# Designing a nanobody against methyltransferase-like 23

A phenylalanine on a helix of the target, methyltransferase-like 23, meets all three binding loops (CDRs) of the starting nanobody. Around it lie a tyrosine, other hydrophobic side chains, some acidic residues and a stretch of accessible loop backbone.

Target sequence: MYVWPCAVVLAQYLWFHRRCLPGKAILEIGAGVSLPGIVAAKCGAEVILSDSSELPHCLEICRKSCQMNDLPQVRVVGLTWGHVSQDLLALPSQDIILASDVFFEPEDFEDILTTVYFLMQKNPKAQLWSTYQVRRLTLCL

Starting nanobody: DVQLVESGGGLVQPGGSLRLSCAASESIAGIKLLAWYRQGPGEQRELVAVITSSGGPLYADSVKGRFTISRDNAKNMVYLLMSNLRPEDTAVYYCNRYDSGPWGQGTQVTVSS

Predicted structure:
């Protein structure tokens, strides 16, 4: 189990702004260990956690994290970037989308952005809160 | 409202290909989400693919890797290129703005040996 530094930063940002979170609909994409989403739920947001539907272990980690934090009401949904699924279509509109360190493989960027764009059309005031860790590219010359 | 007319359907053997077209009565350049849907015999209409205004696509799991949605804003056209067709792809295909009515007549695709 690994908690990315960007997840900690995003969780701290949510905590700092915690007074505006009660009642907000929040979706975390690429949740992993789900620290930002769990913090948001503890602050009174209506949280849905998501990770790839092809990664059942990651979804299980999300569910266990919710159980351990006394958040049995938090839904965990499989959402694969670039795919339109019944679970994606059934999601309620979201006020905030959390994306901790999901922009690391360039081949995923279009799928992530297209999925986020789709979700944000359900609410014109929706915001994306994202953190990004700069990664070194190694070039063989 | 924009009227969207589907065409390009037909009878094709399994493994074959078809390109569906959707002609719009007015500019589609400002339409944020355009989509193809399908309805098989006795089934509910289901979403097959969505394309954003910038050309980013989303696909249903059942068609990803086989179907390609595209849009040509200059010609006011939306396309669905279907490859490696299977009998379960048999349906009437509809083009529309995402989550909007009314529906056109659609275009029939039949995949049969």
């Amino acid at each position: 189990m690994y908690v990315w530094p960007c997840a900690v930063v995003l969780a701290q940002y949510l905590w700092f702004h915690r007074r505006c979170l009660p009642g907000k609909a929040i979706l975390e994409i690429g949740a992993g260990v789900s620290l930002p989403g769990i913090v948001a739920a503890k602050c009174g947001a209506e949280v849905i956690l998501s990770d790839s539907s092809e990664l059942p272990h990651c979804l299980e980690i999300c569910r266990k994290s919710c159980q351990m934090n006394d958040l049995p009401q938090v839904r965990v949904v499989g959402l694969t970037w670039g795919h339109v699924s019944q679970d994606l279509l059934a999601l309620p509109s979201q006020d905030i989308i959390l994306a901790s360190d999901v922009f690391f493989e360039p081949e995923d960027f279009e799928d992530i952005l297209t999925t986020v764009y789709f979700l944000m059309q359900k609410n014109p005031k929706a915001q994306l809160w994202s953190t990004y860790q700069v990664r070194r590219l190694t070039l063989c010359l | 409202d924009v009227q969207l007319v589907e065409s390009g359907g037909g009878l094709v053997q399994p493994g074959g290909s078809l390109r569906l077209s959707c002609a719009a009565s007015e500019s589609i350049a400002g339409i944020k989400l355009l989509a193809w849907y399908r309805q098989g015999p006795g089934e509910q209409r289901e979403l097959v693919a969505v394309i954003t205004s910038s050309g980013g696509p989303l696909y249903a799991d059942s068609v990803k890797g086989r179907f390609t949605i595209s849009r040509d804003n200059a010609k006011n056209m939306v396309y669905l290129l279907m490859s490696n067709l299977r009998p379960e792809d048999t349906a009437v295909y509809y083009c529309n703005r995402y989550d909007s009515g009314p529906w056109g007549q659609g275009t029939q695709v039949t995949v049969s040996s």

Every complex here is a computed model, and every binding outcome is a prediction rather than a measurement. Residues are numbered sequentially along each chain, without an antibody numbering scheme.

The phenylalanine is target Phe118, contacted at the start by binder Leu33, Val50, Leu58 and Tyr98. Nearby, the binder's CDR2 backbone pairs with the target loop from Gly82 to Val84. Each candidate is made from the working design, the best so far, and compared with it.

## 1. Threonine in place of Pro57

Binder Pro57, in CDR2, grazes target Gly82, Glu110 and Thr114. Does threonine here make a stronger or weaker binder?

Prediction: Stronger. Thr57 lightly touches target Gly82, Asp111 and Thr114. These faint contacts do not explain the gain, though removing the proline ring may let the neighboring backbone settle. This becomes the working design.

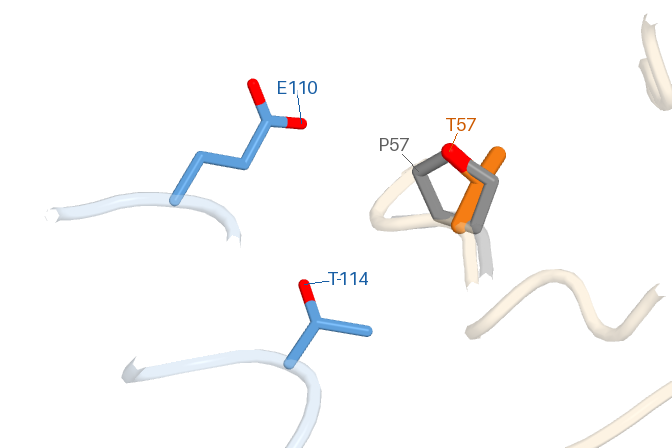
Binder Pro57 (gray) and its threonine replacement (orange), with target Glu110 and Thr114 (blue). In every panel, a dashed line is a polar contact in that particular model; a bond that most other predictions lack is treated as absent in the text.

## 2. Histidine in place of Tyr98

Binder Tyr98, in CDR3, rests against target Leu89 and Phe118. Would a histidine variant outcompete the working design?

Prediction: No, it would plausibly lose by a wide margin. The model finds no reliable bound arrangement. Histidine's smaller, more polar ring probably covers this hydrophobic patch poorly. Tyr98 stays.

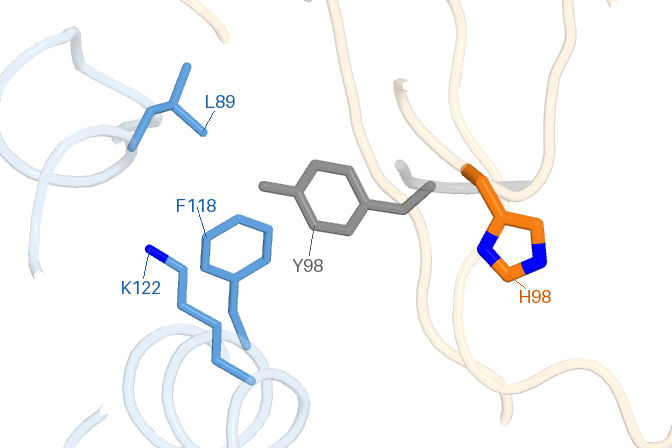
Histidine in place of Tyr98, overlaid on the earlier pose, with target Leu89, Phe118 and Lys122.

## 3. Serines in place of Thr57 and Tyr98

Binder Thr57 brushes target Gly82, Asp111 and Thr114, while Tyr98 covers target Leu89 and Phe118. Would serine at both positions hurt how the binder sticks?

Prediction: Yes, badly. No convincing complex emerges, and the pair is dropped. Loss of the aromatic ring is the likelier cause, although the two mutations are not tested separately.

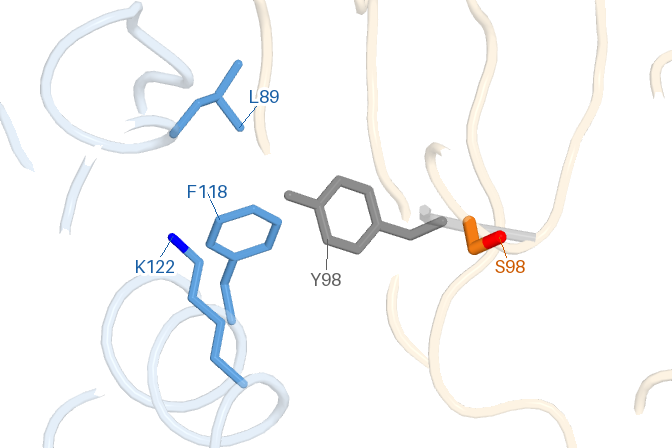
Serine in place of Tyr98, overlaid on the earlier pose, with target Leu89, Phe118 and Lys122.

## 4. Arginines in place of Tyr59 and Tyr98

Binder Tyr59, in CDR2, forms backbone-to-backbone hydrogen bonds with target Gly82 and Val84. Binder Tyr98 lies against target Leu89 and Phe118. Does the double arginine variant lose affinity?

Prediction: Yes, a great deal. The binder cannot be placed with confidence, so both tyrosines stay. A charge at 98 may suit the hydrophobic patch poorly, but this pair cannot show what either arginine does alone.

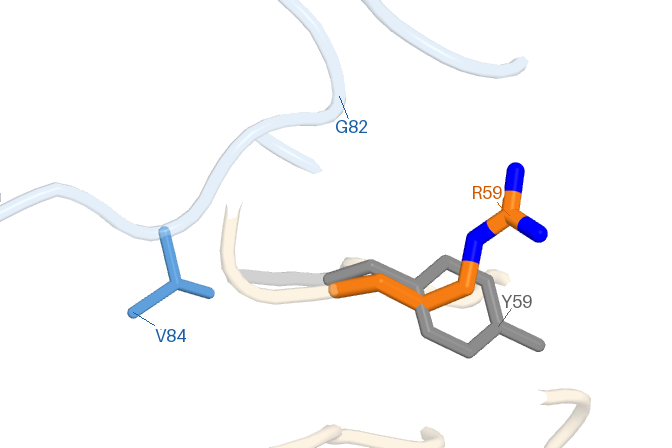
Arginine in place of Tyr59, overlaid on the earlier pose, with target Gly82 and Val84.

## 5. Threonine in place of Leu58

Binder Leu58, in CDR2, nestles among target Gly82, Val84, Thr114 and Phe118. What does threonine here do to binding?

Prediction: It severely impairs binding. The modeled placement becomes uncertain. Threonine is shorter and more polar, so it probably underfills the space between the target's loop and helix. Leu58 is kept.

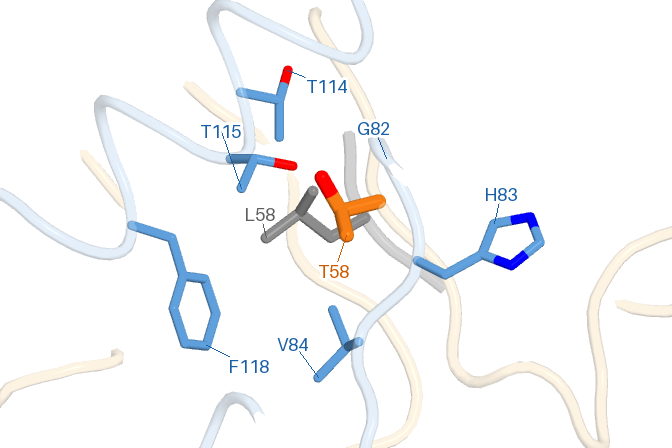
Threonine in place of Leu58, with target Gly82, Val84, Thr114 and Phe118.

## 6. Leucine in place of Lys32, lysine in place of Tyr98

Binder Lys32, in CDR1, leans on target Tyr117, and binder Tyr98 on target Leu89 and Phe118. Is this candidate a stronger or weaker binder than the working design?

Prediction: Far weaker. It has no dependable pose and is set aside. A flexible, charged lysine is probably a poor substitute for the ring at 98, though Leu32 may share the blame.

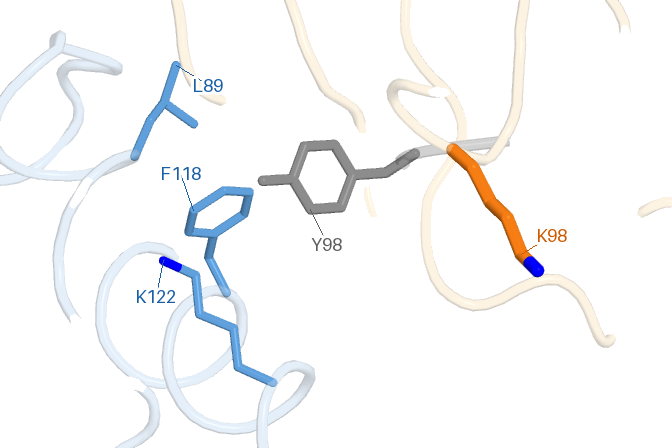
Lysine in place of Tyr98, overlaid on the earlier pose, with target Leu89, Phe118 and Lys122.

## 7. Tyrosine in place of Leu58

Binder Leu58 sits between target Gly82 and Val84 on one side and Thr114 and Phe118 on the other. Would a tyrosine variant outcompete the working design?

Prediction: No, it would plausibly lose heavily. No well-defined complex is found, and Leu58 stays. The ring may be too bulky. Since threonine also fares poorly, this space seems to need a hydrophobic side chain of about leucine's size.

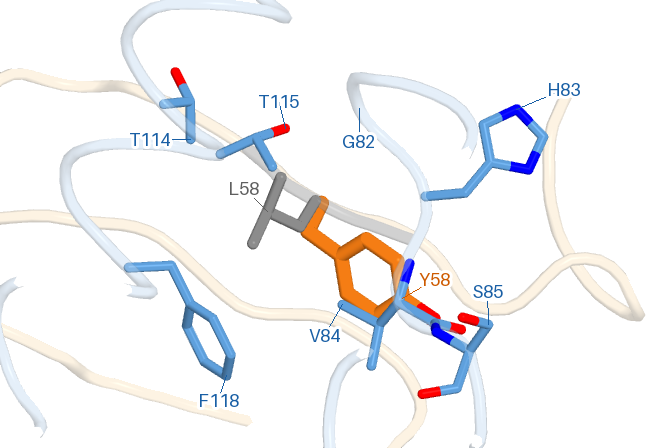
Tyrosine in place of Leu58, overlaid on the earlier pose, with target Gly82, Val84, Thr114 and Phe118.

## 8. Glutamine in place of Lys32, lysine in place of Val50

Binder Lys32 lies along target Tyr117, while Val50, in CDR2, just reaches target Val84 and Phe118. Would these mutations hurt binding?

Prediction: Yes, severely. The model settles on no trustworthy pose, and neither mutation is kept. Lys50 may bury a charge beside hydrophobic residues, but its effect cannot be separated from that of Gln32.

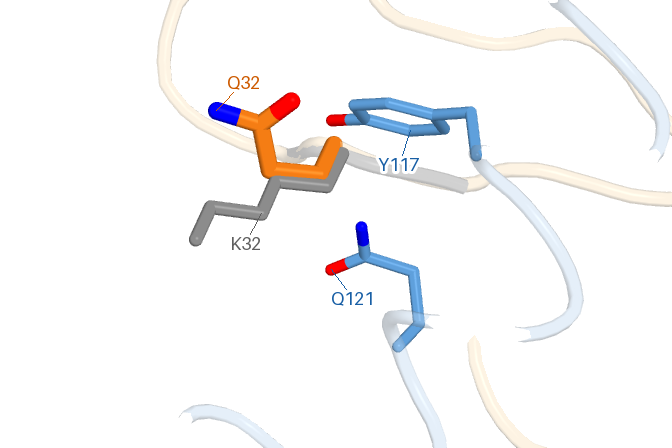
Glutamine in place of Lys32, overlaid on the earlier pose, with target Tyr117 and Gln121.

## 9. Tryptophan in place of Tyr98

The ring of binder Tyr98 meets target Leu89 and Phe118. Does the binder lose affinity with tryptophan's larger ring system?

Prediction: Yes, much affinity is lost. The bound arrangement is unreliable, so Tyr98 remains. With histidine and tryptophan both disfavored, aromatic character alone seems insufficient, and tyrosine's shape or hydroxyl probably matters.

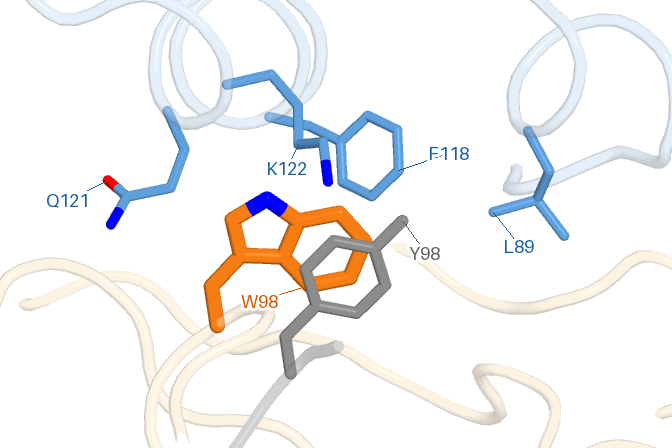
Tryptophan in place of Tyr98, with target Leu89, Phe118, Gln121 and Lys122.

## 10. Phenylalanine in place of Leu33, arginine in place of Tyr59

Binder Leu33, in CDR1, contacts target Tyr117, Phe118 and Gln121. Binder Tyr59 pairs through its backbone with target Gly82 and Val84. What do these mutations do to binding?

Prediction: They enhance it. Phe33 keeps the same partners as leucine. Arg59 retains the backbone pairing, presses against target Gly82, adds a hydrogen bond to that glycine's backbone and forms a salt bridge with target Asp111.

Aromatic packing and charge pairing could both contribute, and neither is isolated. The result also suggests that Arg98 drives the loss in candidate 4. Both mutations join the working design.

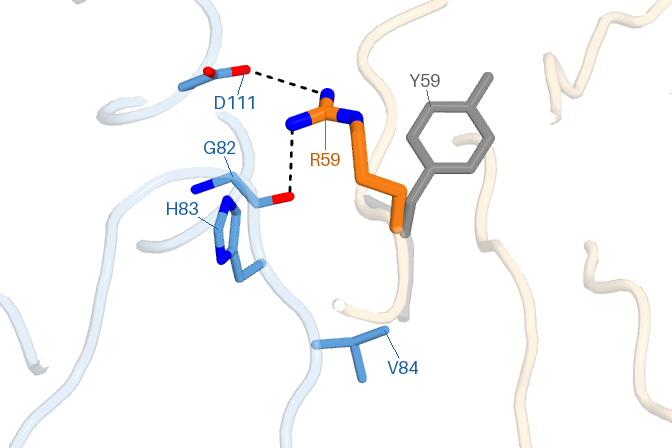
Arginine in place of Tyr59, with target Gly82, His83, Val84 and Asp111.

## 11. Alanine in place of Thr57

Binder Thr57 makes only glancing contact with target Gly82, Asp111 and Thr114. Is the alanine variant a stronger or weaker binder?

Prediction: Weaker. Ala57 keeps those light contacts, but binder Arg59 no longer rests against target Gly82. Threonine may therefore help indirectly, by supporting the local shape of CDR2. It stays.

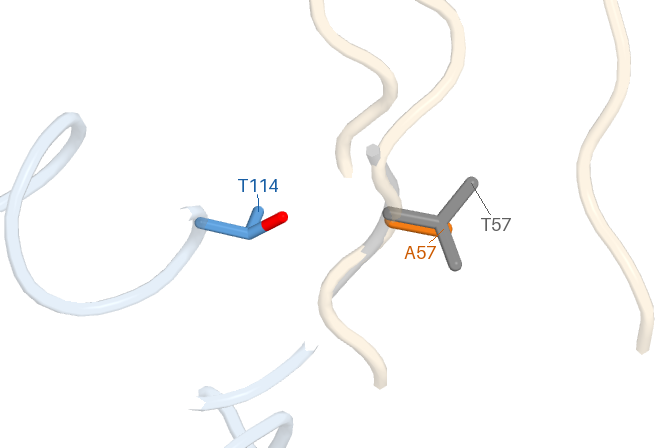
Alanine in place of Thr57, with target Thr114.

## 12. Arginine in place of Ser53

In the working design, Ser53 of CDR2 only skims target Tyr117. Would an arginine variant outcompete that design?

Prediction: No, plausibly it would lose. Arg53 touches Tyr117 just as lightly, so the contacts leave the loss unexplained. Ser53 is retained.

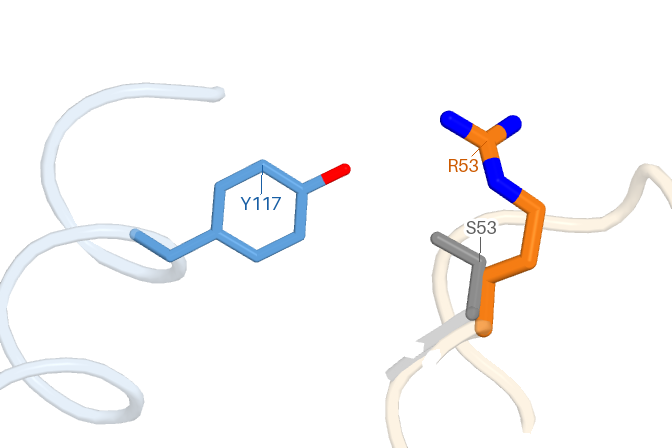
Arginine in place of Ser53, with target Tyr117.

## 13. Arginine in place of Lys32, aspartate in place of Tyr98

Binder Lys32 now only grazes target Tyr117, while binder Tyr98 lies against target Leu89, Phe118 and Gln121. Would this pair hurt how the binder sticks?

Prediction: Yes, greatly. No credible complex results, and the pair is dropped. Arginine preserves the charge at 32, so the likelier cause is a short, charged aspartate facing the hydrophobic patch.

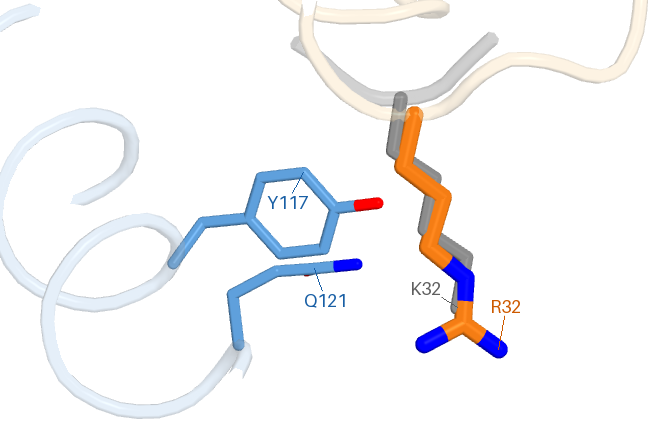
Arginine in place of Lys32, with target Tyr117 and Gln121.

## 14. Glutamate in place of Lys32, valine in place of Ser54

Binder Lys32 brushes target Tyr117, and Ser54, in CDR2, has no lasting contact with the target. Does this candidate lose affinity?

Prediction: No, affinity is roughly preserved. Glu32 still brushes Tyr117, and Val54 finds no steady partner. These peripheral positions appear to tolerate the changes, though opposing effects could cancel. The working design is unchanged.

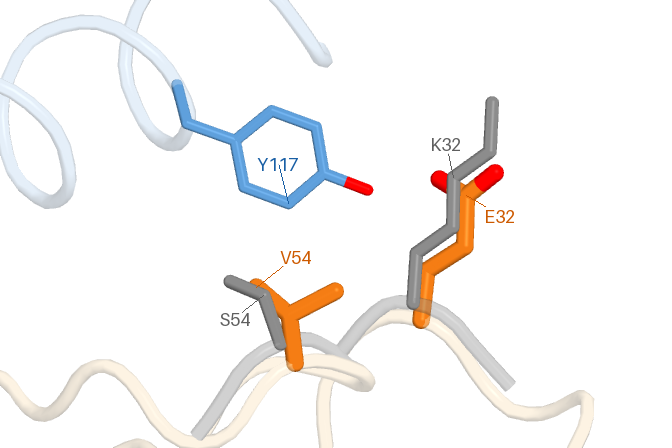
Glutamate in place of Lys32 and valine in place of Ser54, with target Tyr117.

## 15. Leucine in place of Lys32, isoleucine in place of Phe33

Binder Lys32 just reaches target Tyr117, while Phe33 sits against target Tyr117, Phe118 and Gln121. What do these CDR1 mutations do to binding?

Prediction: They greatly impair it. Leu32 grazes target Tyr117 and Gln121. Ile33 keeps Phe118 and Gln121 but loses its packing against Tyr117. Elsewhere, binder Val50 gains packing against target Phe118, and binder Ser53 a hydrogen bond to Tyr117, apparently without compensating.

Isoleucine may lack the reach of leucine or phenylalanine at 33, although Leu32 could also contribute. Neither mutation is kept.

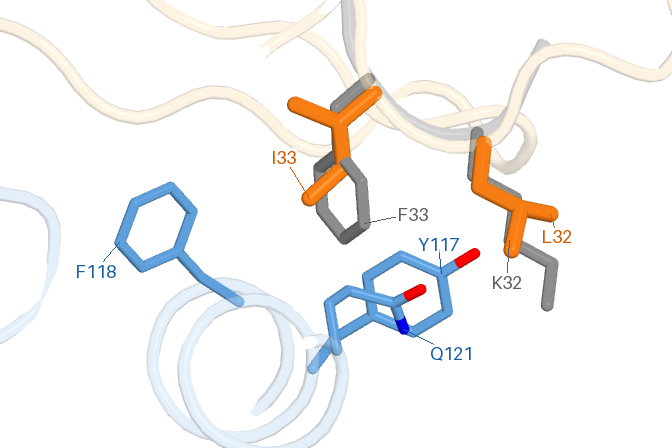
Isoleucine in place of Phe33 and leucine in place of Lys32, with target Tyr117, Phe118 and Gln121.

## 16. Glutamate in place of Lys32, alanine in place of Thr52

Binder Lys32 lightly touches target Tyr117, and Thr52, in CDR2, rests against the same residue. Is this candidate a stronger or weaker binder?

Prediction: Stronger. Glu32 and Ala52 keep the old contacts, which therefore offer no explanation. The even result with Glu32 in candidate 14 points toward alanine, which may leave Tyr117 more room, but neither mutation is tested alone. Both enter the working design.

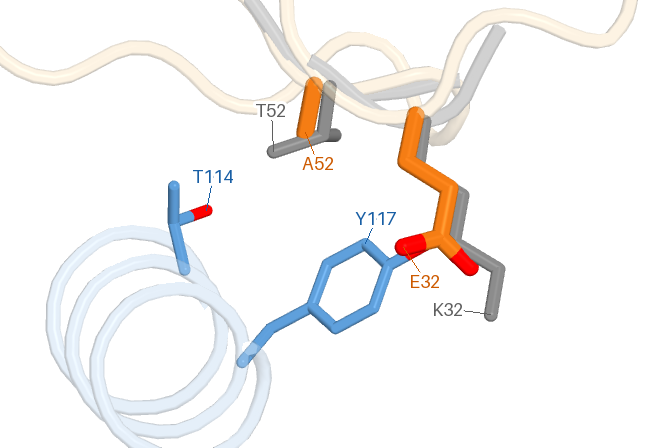
Alanine in place of Thr52 and glutamate in place of Lys32, with target Thr114 and Tyr117.

## 17. Serines in place of Thr57 and Tyr98

The mutations of candidate 3 are now made in the current working design. Its Thr57 skims target Gly82, Asp111 and Thr114, and its Tyr98 covers target Leu89, Phe118 and Gln121. Would the double serine variant outcompete it?

Prediction: No, it would plausibly fall far behind. Again the binder has no reliable placement, suggesting that gains elsewhere cannot make up for this pair, most likely for the missing ring at 98. Both serines are dropped.

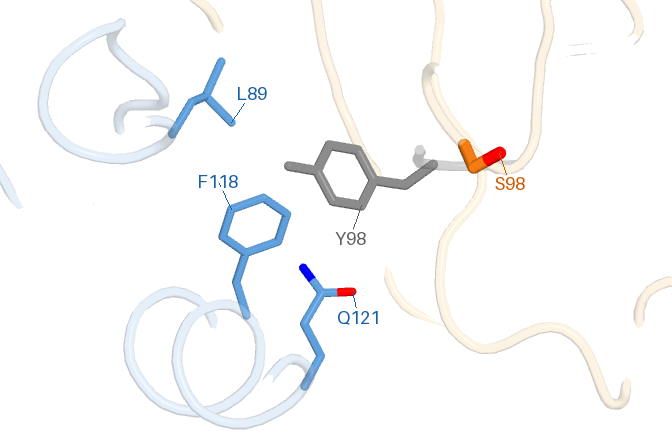
Serine in place of Tyr98, overlaid on the earlier pose, with target Leu89, Phe118 and Gln121.

## The resulting design

Candidate 16 is the best overall, and is predicted to bind far better than the starting nanobody. It carries glutamate in place of Lys32, phenylalanine in place of Leu33, alanine in place of Thr52, threonine in place of Pro57 and arginine in place of Tyr59. Its interface is modeled with confidence.

Final sequence: DVQLVESGGGLVQPGGSLRLSCAASESIAGIEFLAWYRQGPGEQRELVAVIASSGGTLRADSVKGRFTISRDNAKNMVYLLMSNLRPEDTAVYYCNRYDSGPWGQGTQVTVSS

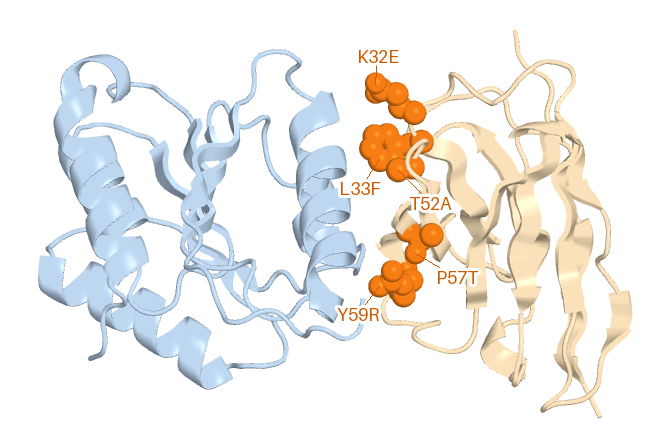
The whole final complex, with the target pale blue, the binder pale orange and the side chains that differ from the start as orange spheres.

## What this target wants from a binder

The predictions favor closely fitted hydrophobic side chains around target Phe118. Binder position 58 prefers leucine between the target's loop and helix, and position 98 prefers tyrosine against target Leu89, Phe118 and Gln121. At 33, the favored design has a phenylalanine that also reaches target Tyr117.

Polar contacts border this core. Binder Arg59 combines backbone pairing to target Gly82 and Val84 with a salt bridge to Asp111, and nearby position 57 favors threonine over proline or alanine. Small side chains at binder 52 and 53 appear to suit target Tyr117, while position 32 accommodates either lysine or glutamate. In the binder's framework, Leu47 meets target Val84 and Leu89, and Asp61 and Lys64 meet target His83, though no candidate tests them.

The predictions argue against replacing Tyr98, shrinking or enlarging Leu58, and putting arginine at 53. Less certainly, because each comes with another mutation, they also disfavor lysine at 50 and isoleucine at 33.